# An antibody Fv against a YCII-related domain-containing protein

A tyrosine on one helix of the target, a YCII-related domain-containing protein from an Intrasporangiaceae bacterium, lies against CDR-H3 of the starting antibody. The same helix presents glutamates among small serine and alanine side chains, while nearby strands contribute glycines and hydrophobic residues.

Target sequence: MPHYLLSVHHGDDNALPPGVDPESVYAAVEAFNQRLVEEGSMVFAGGLMPASTARLAHRGGEVTEGPKVQADEYMGGFWVVDVPDDQAALELAKAAVATGCSWAIEVRPFQAM

Starting Fv: VH: QVQLVQSGAEVKKPGSSVKVSCKASGGEFNNRVISWVRQAPGQGLEWMGWIIIFNGITNYAQKFQGRVIITADESSNTAYMELNSLKSEDTAVYYCAKIVFEGENIFSVGYARWFDIWGQGTMVTVSS VL: DIVLTQTPLSLPVSLGDQASISCRSSQSLLYSNGNNLLHWYLQKPGQSPKLLIYKASDRASGVPDRFSGSGSGTDFTLKISRVEAEDLGVYFCSQSLSISRFTFGAGTKLELK

Computed backbone of the complex, before any changes:
Amino acid sequence: MPHYLLSVHHGDDNALPPGVDPESVYAAVEAFNQRLVEEGSMVFAGGLMPASTARLAHRGGEVTEGPKVQADEYMGGFWVVDVPDDQAALELAKAAVATGCSWAIEVRPFQAM
Amino acid sequence: QVQLVQSGAEVKKPGSSVKVSCKASGGEFNNRVISWVRQAPGQGLEWMGWIIIFNGITNYAQKFQGRVIITADESSNTAYMELNSLKSEDTAVYYCAKIVFEGENIFSVGYARWFDIWGQGTMVTVSS
Amino acid sequence: DIVLTQTPLSLPVSLGDQASISCRSSQSLLYSNGNNLLHWYLQKPGQSPKLLIYKASDRASGVPDRFSGSGSGTDFTLKISRVEAEDLGVYFCSQSLSISRFTFGAGTKLELK
Repeated sequence: MPHYLLSVHHGDDNALPPGVDPESVYAAVEAFNQRLVEEGSMVFAGGLMPASTARLAHRGGEVTEGPKVQADEYMGGFWVVDVPDDQAALELAKAAVATGCSWAIEVRPFQAM
Repeated sequence: QVQLVQSGAEVKKPGSSVKVSCKASGGEFNNRVISWVRQAPGQGLEWMGWIIIFNGITNYAQKFQGRVIITADESSNTAYMELNSLKSEDTAVYYCAKIVFEGENIFSVGYARWFDIWGQGTMVTVSS
Repeated sequence: DIVLTQTPLSLPVSLGDQASISCRSSQSLLYSNGNNLLHWYLQKPGQSPKLLIYKASDRASGVPDRFSGSGSGTDFTLKISRVEAEDLGVYFCSQSLSISRFTFGAGTKLELK
């Protein structure tokens, strides 16, 4: 089955959307992750350190600090899921949004290998 | 700072249902993760399930799947536990308890979690 | 399910004694982040359970330092350095390794000789 990236984007310091208790979001995300594992849809998932920890390796060997692009939001974490099609991936993304972890979940299919 | 207040004791006949309420107050937001745990007389504690009040997501212990329904009313910050098809073995004190989920972000490796605040308990007696 | 075995089931003491209660888990409670997801509760007669120790060794707010928790993996101990009358009751260990499978030990009754 094809793989999809479901990604979470946050503003500075990986802040959660306001108005939701962080502990409730943590519980909801853990329950969502458990669902993905039980359904066999989870490939892997992970959180990222803040964008301020990013480094850039340039042609010629130079390494500099900072994110590649200055933006209002940066990827803070992601799921890689194995599901039949776009519709299934979007249904999982809707469930991810319902956890309160982000205002939106970006869904992108992986290229075929 | 969170306070949990439960509904009063109930006496029920076998085959009937009971619905126990748990009202949460205190804290910065009126959203809680509320668990239900029961204790038969002279016995240990048995976890039944939990609910996230703000979005209604539930998780049930396998033993109670199909017999327990946990619901919430976010506007009153109240959780409910309904147990159907009551048997004499269901005679117990039913507690609600708040679950703490301790972590730094949504993808923390392993949230620590425990029951920190308990309601006063609701005695449910099932007898013919 | 993860089985928690407490010993002893009854612990008669005199005031001022040191008390020690064991909790053994059927599988490791040491999570990948280094947390031991084992907790201790005290239930005094006619009362609801009250948290004493979380994550094996951390005292809850307001719990006296005569209470200490230790252990890792499968073997855990709660110690009371000097038993006071207010410490009498039933002690339960609890594990929270899975958000869908919380379990409790059978309890240890701390009572006067």

Antibody residues carry the prefix VH or VL, and residues without one belong to the target. Numbering runs sequentially along each chain rather than following an antibody scheme. Every structure and every effect on binding described here is computed, not measured.

In the starting model, CDR-H1 and CDR-H2 cover the target from Val20 to Ala28. VH Lys98 and VH Arg113 form salt bridges with Glu23 and Glu30 respectively, VH Ile106 and VH Tyr111 meet the helix tyrosine, Tyr26, and VH Phe107 reaches the strands.

## The helix face and its approach

It would seem that VH Asn55→Asp + VH Phe101→Leu leaves predicted affinity far lower. Originally, VH Asn55 hydrogen-bonds to the backbone of Ala98 and VH Phe101 rests on Glu23 and Ala27. The candidate cannot be placed reliably on the target. Added negative charge near an acidic helix and a missing ring are both plausible causes, and the starting design is retained.

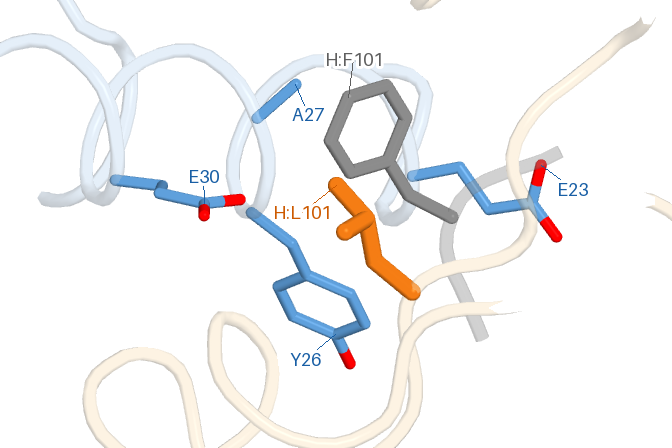
VH Phe101→Leu beside Glu23, Tyr26, Ala27 and Glu30, with the old side chain gray, the new one orange and target residues blue. In every panel, a dashed line is a polar contact in that particular model; only those that persist from model to model count as bonds in the text.

For VH Asn31→Phe, predicted binding goes down. The asparagine only grazes Asp21 and Ser24, and the candidate has no dependable modelled position. A large nonpolar ring may suit this polar edge poorly, but no new contacts are available to confirm that.

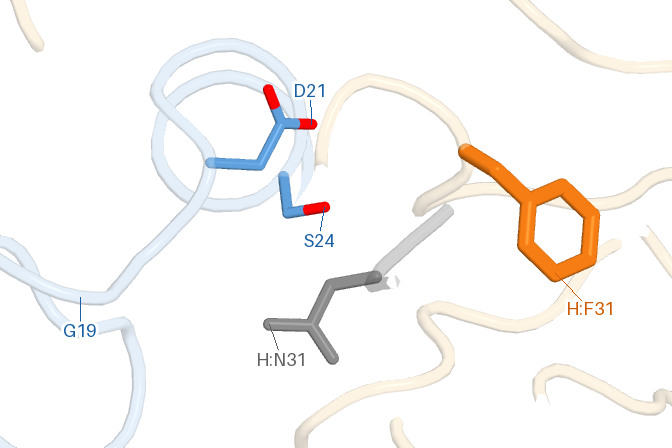
VH Asn31→Phe, laid onto the earlier design's pose, near Gly19, Asp21 and Ser24.

The computed effect of VH Arg32→Ile on binding is detrimental. The arginine makes only marginal contact with Ser24, and the candidate's placement is uncertain, so contacts do not explain the loss. Positive charge may help near this acidic surface, or a β-branched residue may disturb the loop.

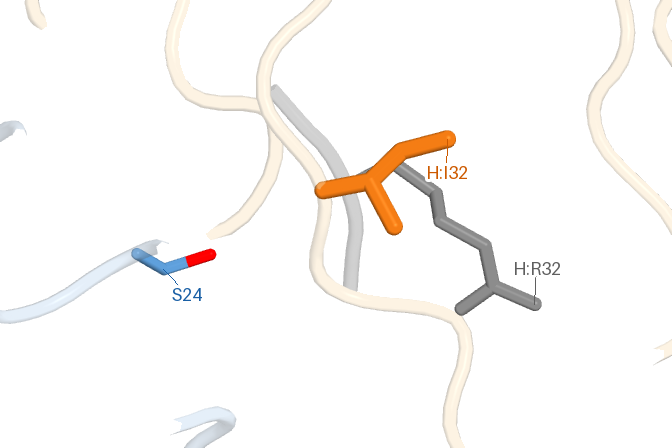
VH Arg32→Ile next to Ser24.

The sequence containing VH Phe29→Tyr is predicted to bind more tightly. Where phenylalanine only brushes Val20 and Asp21, tyrosine settles against Asp21 and Pro22 at the start of the helix. Its hydroxyl probably makes the ring a better match for this partly polar rim. The candidate becomes the best design so far.

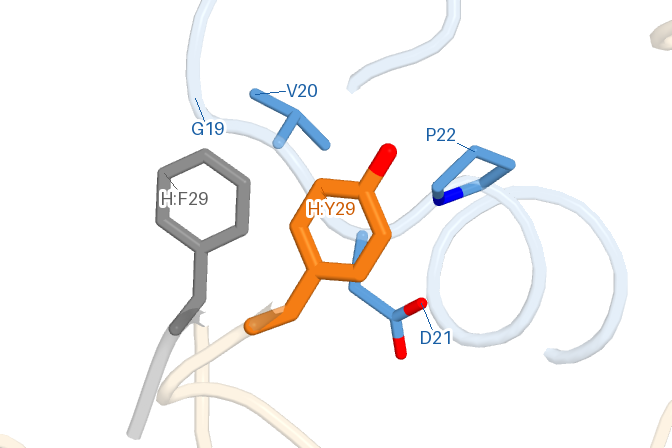
VH Phe29→Tyr with Gly19, Val20, Asp21 and Pro22.

It would seem that VH Phe101→Trp leaves modelled affinity higher. Tryptophan keeps the phenylalanine's contacts with Glu23, Tyr26 and Ala27, extends to Glu30 and hydrogen-bonds to it, while its backbone bonds to Glu23. The indole offers a broader surface and an NH donor, which likely suits a helix combining alanine with glutamates. Elsewhere, VH Phe54 gains contact with Thr99 and VL Ser100 bonds to Gln34, whereas VH Ile106 leaves Leu16 and VL Tyr31 loses its bond to Glu30. The replacement is carried forward.

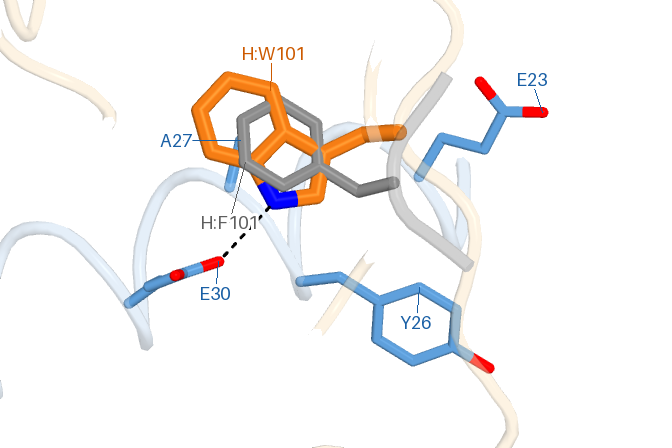
VH Phe101→Trp with Glu23, Tyr26, Ala27 and Glu30.

## The tip of CDR-H3 and the strands

For VH Arg32→Lys + VH Phe107→Tyr, predicted binding goes up. VH Phe107 lies against Val8, Ala45 to Gly47 and Gly77 to Trp79. The tyrosine instead sits on His10, Gly47, Gly76 and Gly77, hydrogen-bonding to His10 and the Gly77 backbone. Glycines leave the main chain accessible, which may reward a flat ring with a polar tip. VH Lys32 keeps the positive charge but touches Asp21 and Ser24 more lightly than the arginine now does, and VH Ile106 regains Leu16 while leaving Val8 and Val29. Both replacements are kept, and neither can be credited alone.

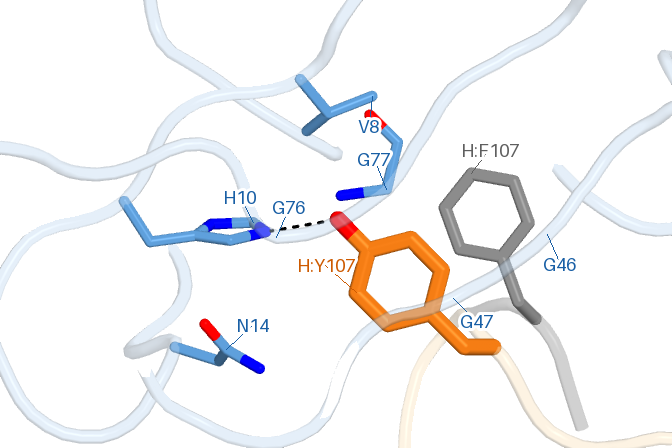
VH Phe107→Tyr among Val8, His10, Gly47, Gly76 and Gly77.

The predicted effect of VH Asn59→Pro + VH Gly103→Ser on binding is strongly detrimental. Proline gives up the asparagine's faint contact with Gln34, while serine engages Tyr26 more fully than glycine does. VH Ile106 loses Cys101, and VH Tyr107 loses its bond to Gly77. Both replacements restrict backbone freedom, so either might distort its loop, and neither is kept.

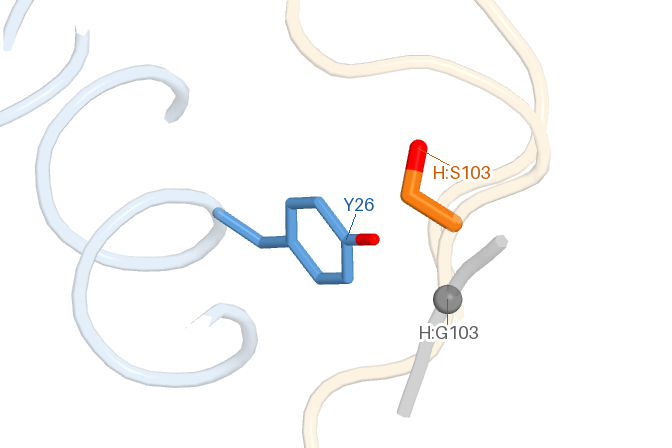
VH Gly103→Ser beside Tyr26.

The sequence containing VH Tyr107→Leu + VL Ser100→Leu is expected to bind far more loosely. VH Leu107 contacts Gly46, Gly77, Phe78 and Trp79 and forms a main-chain hydrogen bond with Gly47, but the tyrosine's bonds to His10 and Gly77 are gone. VL Leu100 likewise trades a hydrogen bond to Gln34 for simple contact. Nonpolar packing seems a poor substitute at one or both sites.

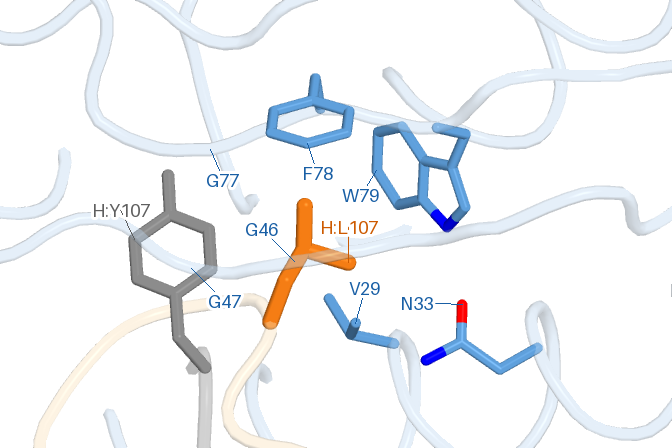
VH Tyr107→Leu with Gly46, Gly47, Gly77, Phe78 and Trp79.

It would seem that VH Glu104→Asp leaves predicted affinity lower. Both residues merely skim Tyr26 and carry the same charge, so the contacts offer no explanation. Glutamate stays.

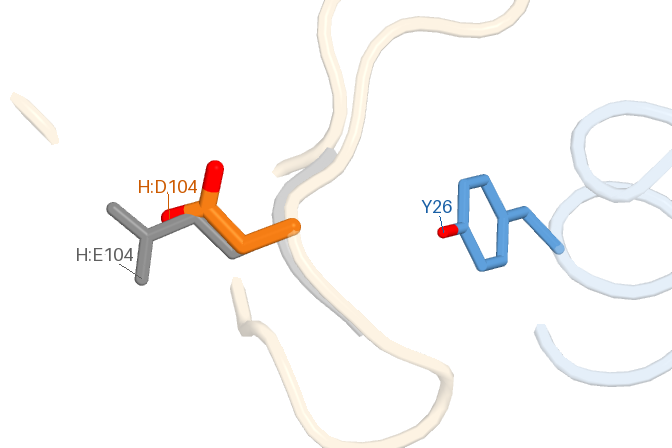
VH Glu104→Asp near Tyr26.

For VH Asn105→Asp + VH Ile106→Lys, computed binding goes down sharply. Isoleucine nestles among Leu16, Tyr26 and Cys101, whereas lysine abandons them for Asn14. Aspartate loses the asparagine's slight contact with Tyr26, and neighbouring VH Tyr107 loses its packing against His10 and its bond to Gly77. The hydrophobic patch probably disfavors a charged group, although the aspartate may share the blame.

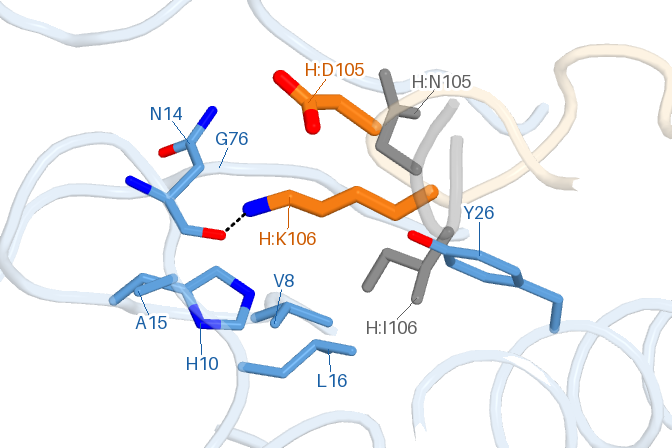
VH Asn105→Asp + VH Ile106→Lys with His10, Asn14, Leu16 and Tyr26.

The modelled effect of VH Asn105→Tyr on binding is unfavorable. In place of a glancing contact with Tyr26, the new ring reaches Met49. However, VH Ile106 parts from Cys101 and VH Tyr107 no longer bonds to Gly77, suggesting that the added contact comes at the expense of the loop tip's fit.

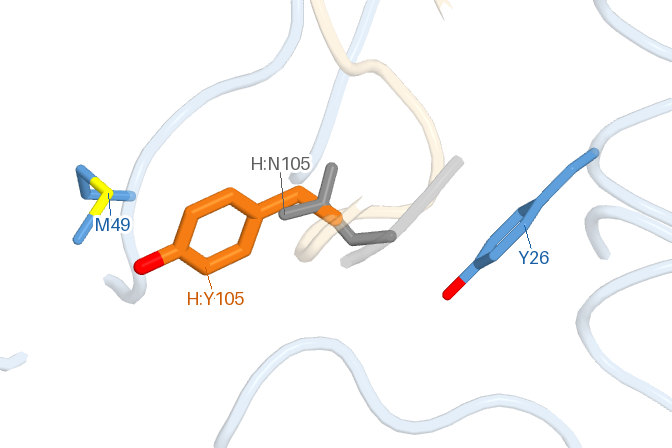
VH Asn105→Tyr with Tyr26 and Met49.

The sequence containing VH Ile106→Thr + VH Tyr111→Phe is predicted to bind much more loosely. The smaller, more polar threonine retains Leu16 and Tyr26 but not Cys101. Phenylalanine keeps the tyrosine's contacts with Tyr26 and Glu30, adding Val29 and a bond from its backbone to Glu30. Further off, VH Asn55 loses its bond to Ala98 and VH Trp101 its bond to Glu30. Poorer filling of the hydrophobic patch is a possible cause, though the pair does not isolate it. The best design so far is unchanged.

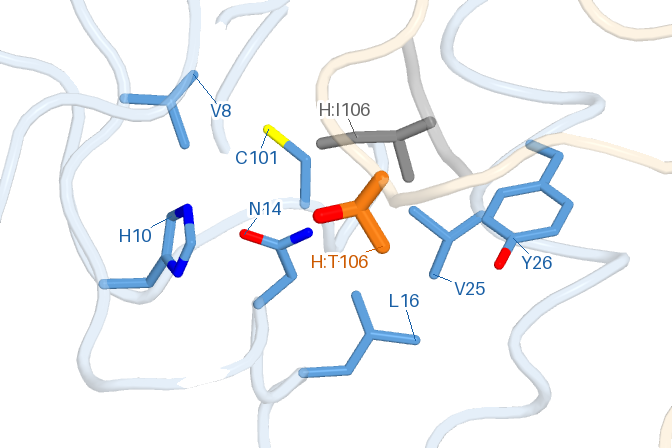
VH Ile106→Thr among Leu16, Val25, Tyr26 and Cys101.

## Along the helix from Ser24 to Gln34

It would seem that VH Ile57→Leu leaves predicted affinity about where it was. Leucine rests on Ala28, which isoleucine scarcely reaches, but this small nonpolar contact appears to add little. The replacement is not adopted.

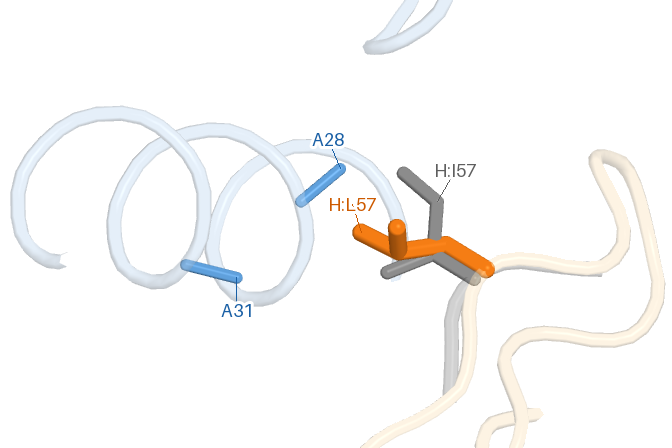
VH Ile57→Leu beside Ala28 and Ala31.

For VL Ile99→Tyr, predicted binding falls steeply. Isoleucine covers Glu30, Ala31 and Gln34, while tyrosine misses Ala31. Gln34 exchanges its hydrogen bond with VL Ser100 for one with VH Asn59, and VH Val33 comes away from Ser24. The ring may be too large to sit over the alanine, shifting the Fv on the helix.

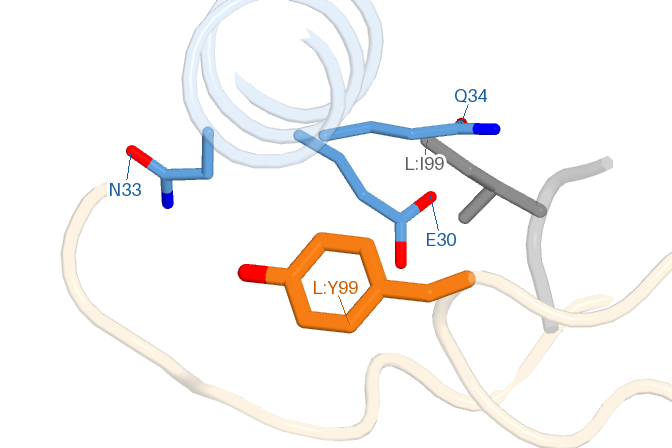
VL Ile99→Tyr near Glu30, Asn33 and Gln34, with the old binder laid onto the new pose.

The computed effect of VH Trp101→Phe + VL Tyr31→Asn on binding is detrimental. Phenylalanine preserves the backbone bond to Glu23 and the packing along Glu23, Tyr26 and Ala27, but its ring cannot hydrogen-bond to Glu30. VL Tyr31 also bonds to Glu30 in the best design so far, whereas asparagine makes no lasting contact. The result agrees with the earlier preference for tryptophan and suggests that donors to Glu30 matter. Both aromatic originals stay.

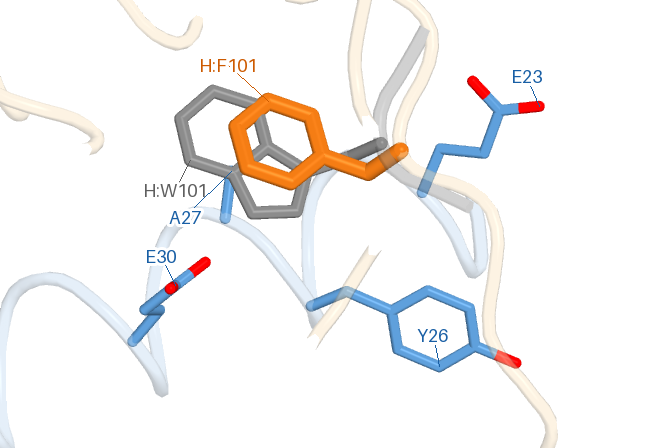
VH Trp101→Phe with Glu23, Tyr26, Ala27 and Glu30.

The sequence containing VH Val33→Ile + VH Ile57→Met is predicted to bind more tightly. VH Ile33 extends the valine's contact with Ser24 to Ala27, and methionine lies against Ala28, previously only grazed. Slightly longer nonpolar chains plausibly fill the space above these small residues. Leucine also reaches Ala28 without benefit, so that contact alone is an unlikely explanation. VH Ile106 gains Val29, VH Tyr107 bonds to the Gly76 backbone and the VH Glu104 backbone bonds to Tyr26, while VL Ser100 loses its bond to Gln34. The pair is carried forward.

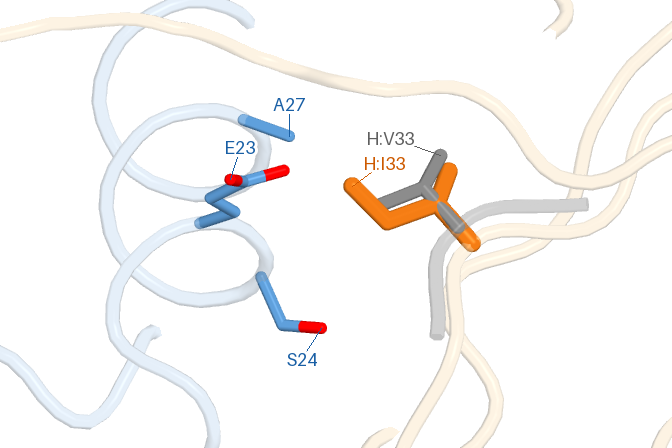
VH Val33→Ile with Glu23, Ser24 and Ala27.

## Around Tyr26

It would seem that VH Ile106→Leu + VH Tyr111→Pro leaves modelled affinity far lower. Leucine keeps Leu16, Tyr26 and Cys101 but loses Val29, and proline forfeits the tyrosine's contacts with Tyr26 and Glu30. VH Tyr107 also loses its bonds to Gly76 and Gly77. Proline removes a ring and constrains the backbone, which may reshape the loop, but leucine's share is unknown. Neither replacement is kept.

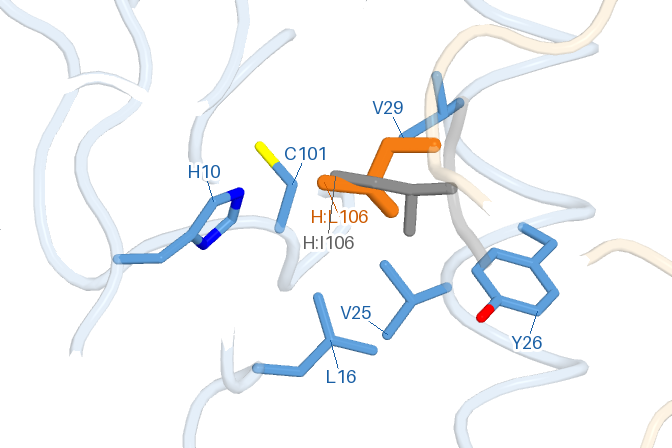
VH Ile106→Leu among Leu16, Tyr26, Val29 and Cys101.

## The interface as a whole

The best design overall carries VH Phe29→Tyr + VH Arg32→Lys + VH Val33→Ile + VH Ile57→Met + VH Phe101→Trp + VH Phe107→Tyr, with VL unchanged. It is predicted to bind far better than the starting Fv, and its interface is modelled with confidence.

Final Fv: VH: QVQLVQSGAEVKKPGSSVKVSCKASGGEYNNKIISWVRQAPGQGLEWMGWIIIFNGMTNYAQKFQGRVIITADESSNTAYMELNSLKSEDTAVYYCAKIVWEGENIYSVGYARWFDIWGQGTMVTVSS VL: DIVLTQTPLSLPVSLGDQASISCRSSQSLLYSNGNNLLHWYLQKPGQSPKLLIYKASDRASGVPDRFSGSGSGTDFTLKISRVEAEDLGVYFCSQSLSISRFTFGAGTKLELK

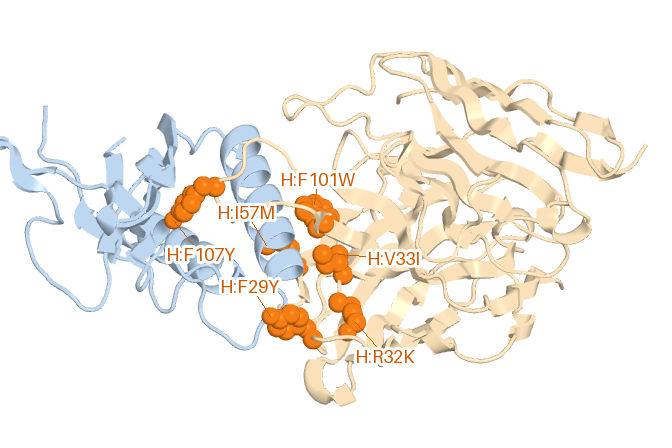
The final complex, with the target pale blue, the binder pale orange and side chains that differ from the start as orange spheres.

The predictions favor aromatic residues that can also hydrogen-bond: tryptophan at VH 101, spanning the helix from Glu23 to Glu30, tyrosine at VH 29 beside Asp21 and Pro22, and, on evidence from paired replacements, tyrosine at VH 107 against His10 and the strand backbone. They favor aliphatic side chains on the nonpolar surfaces, with VH Ile106 among Leu16, Tyr26, Val29 and Cys101, VL Ile99 over Ala31, and VH Ile33 together with VH Met57 over Ala27 and Ala28. VH Tyr111 and VH Arg113 complete the setting of Glu30, while VH Ile52, VH Phe54 and VH Asn55 cover the early helix and the region around Ala98.

The predictions disfavor bulky rings at VH 31, VH 105 and VL 99, isoleucine in place of the basic residue at VH 32, and a shorter acid at VH 104. Paired replacements also caution against proline at VH 59 or VH 111, charged or polar residues at VH 106, and leucine at VH 101 or VH 107. An added contact is not sufficient in itself: the salt bridge from VH Lys98 to Glu23 returns in several candidates with weaker predicted binding, each of which loses contacts at the tip of CDR-H3.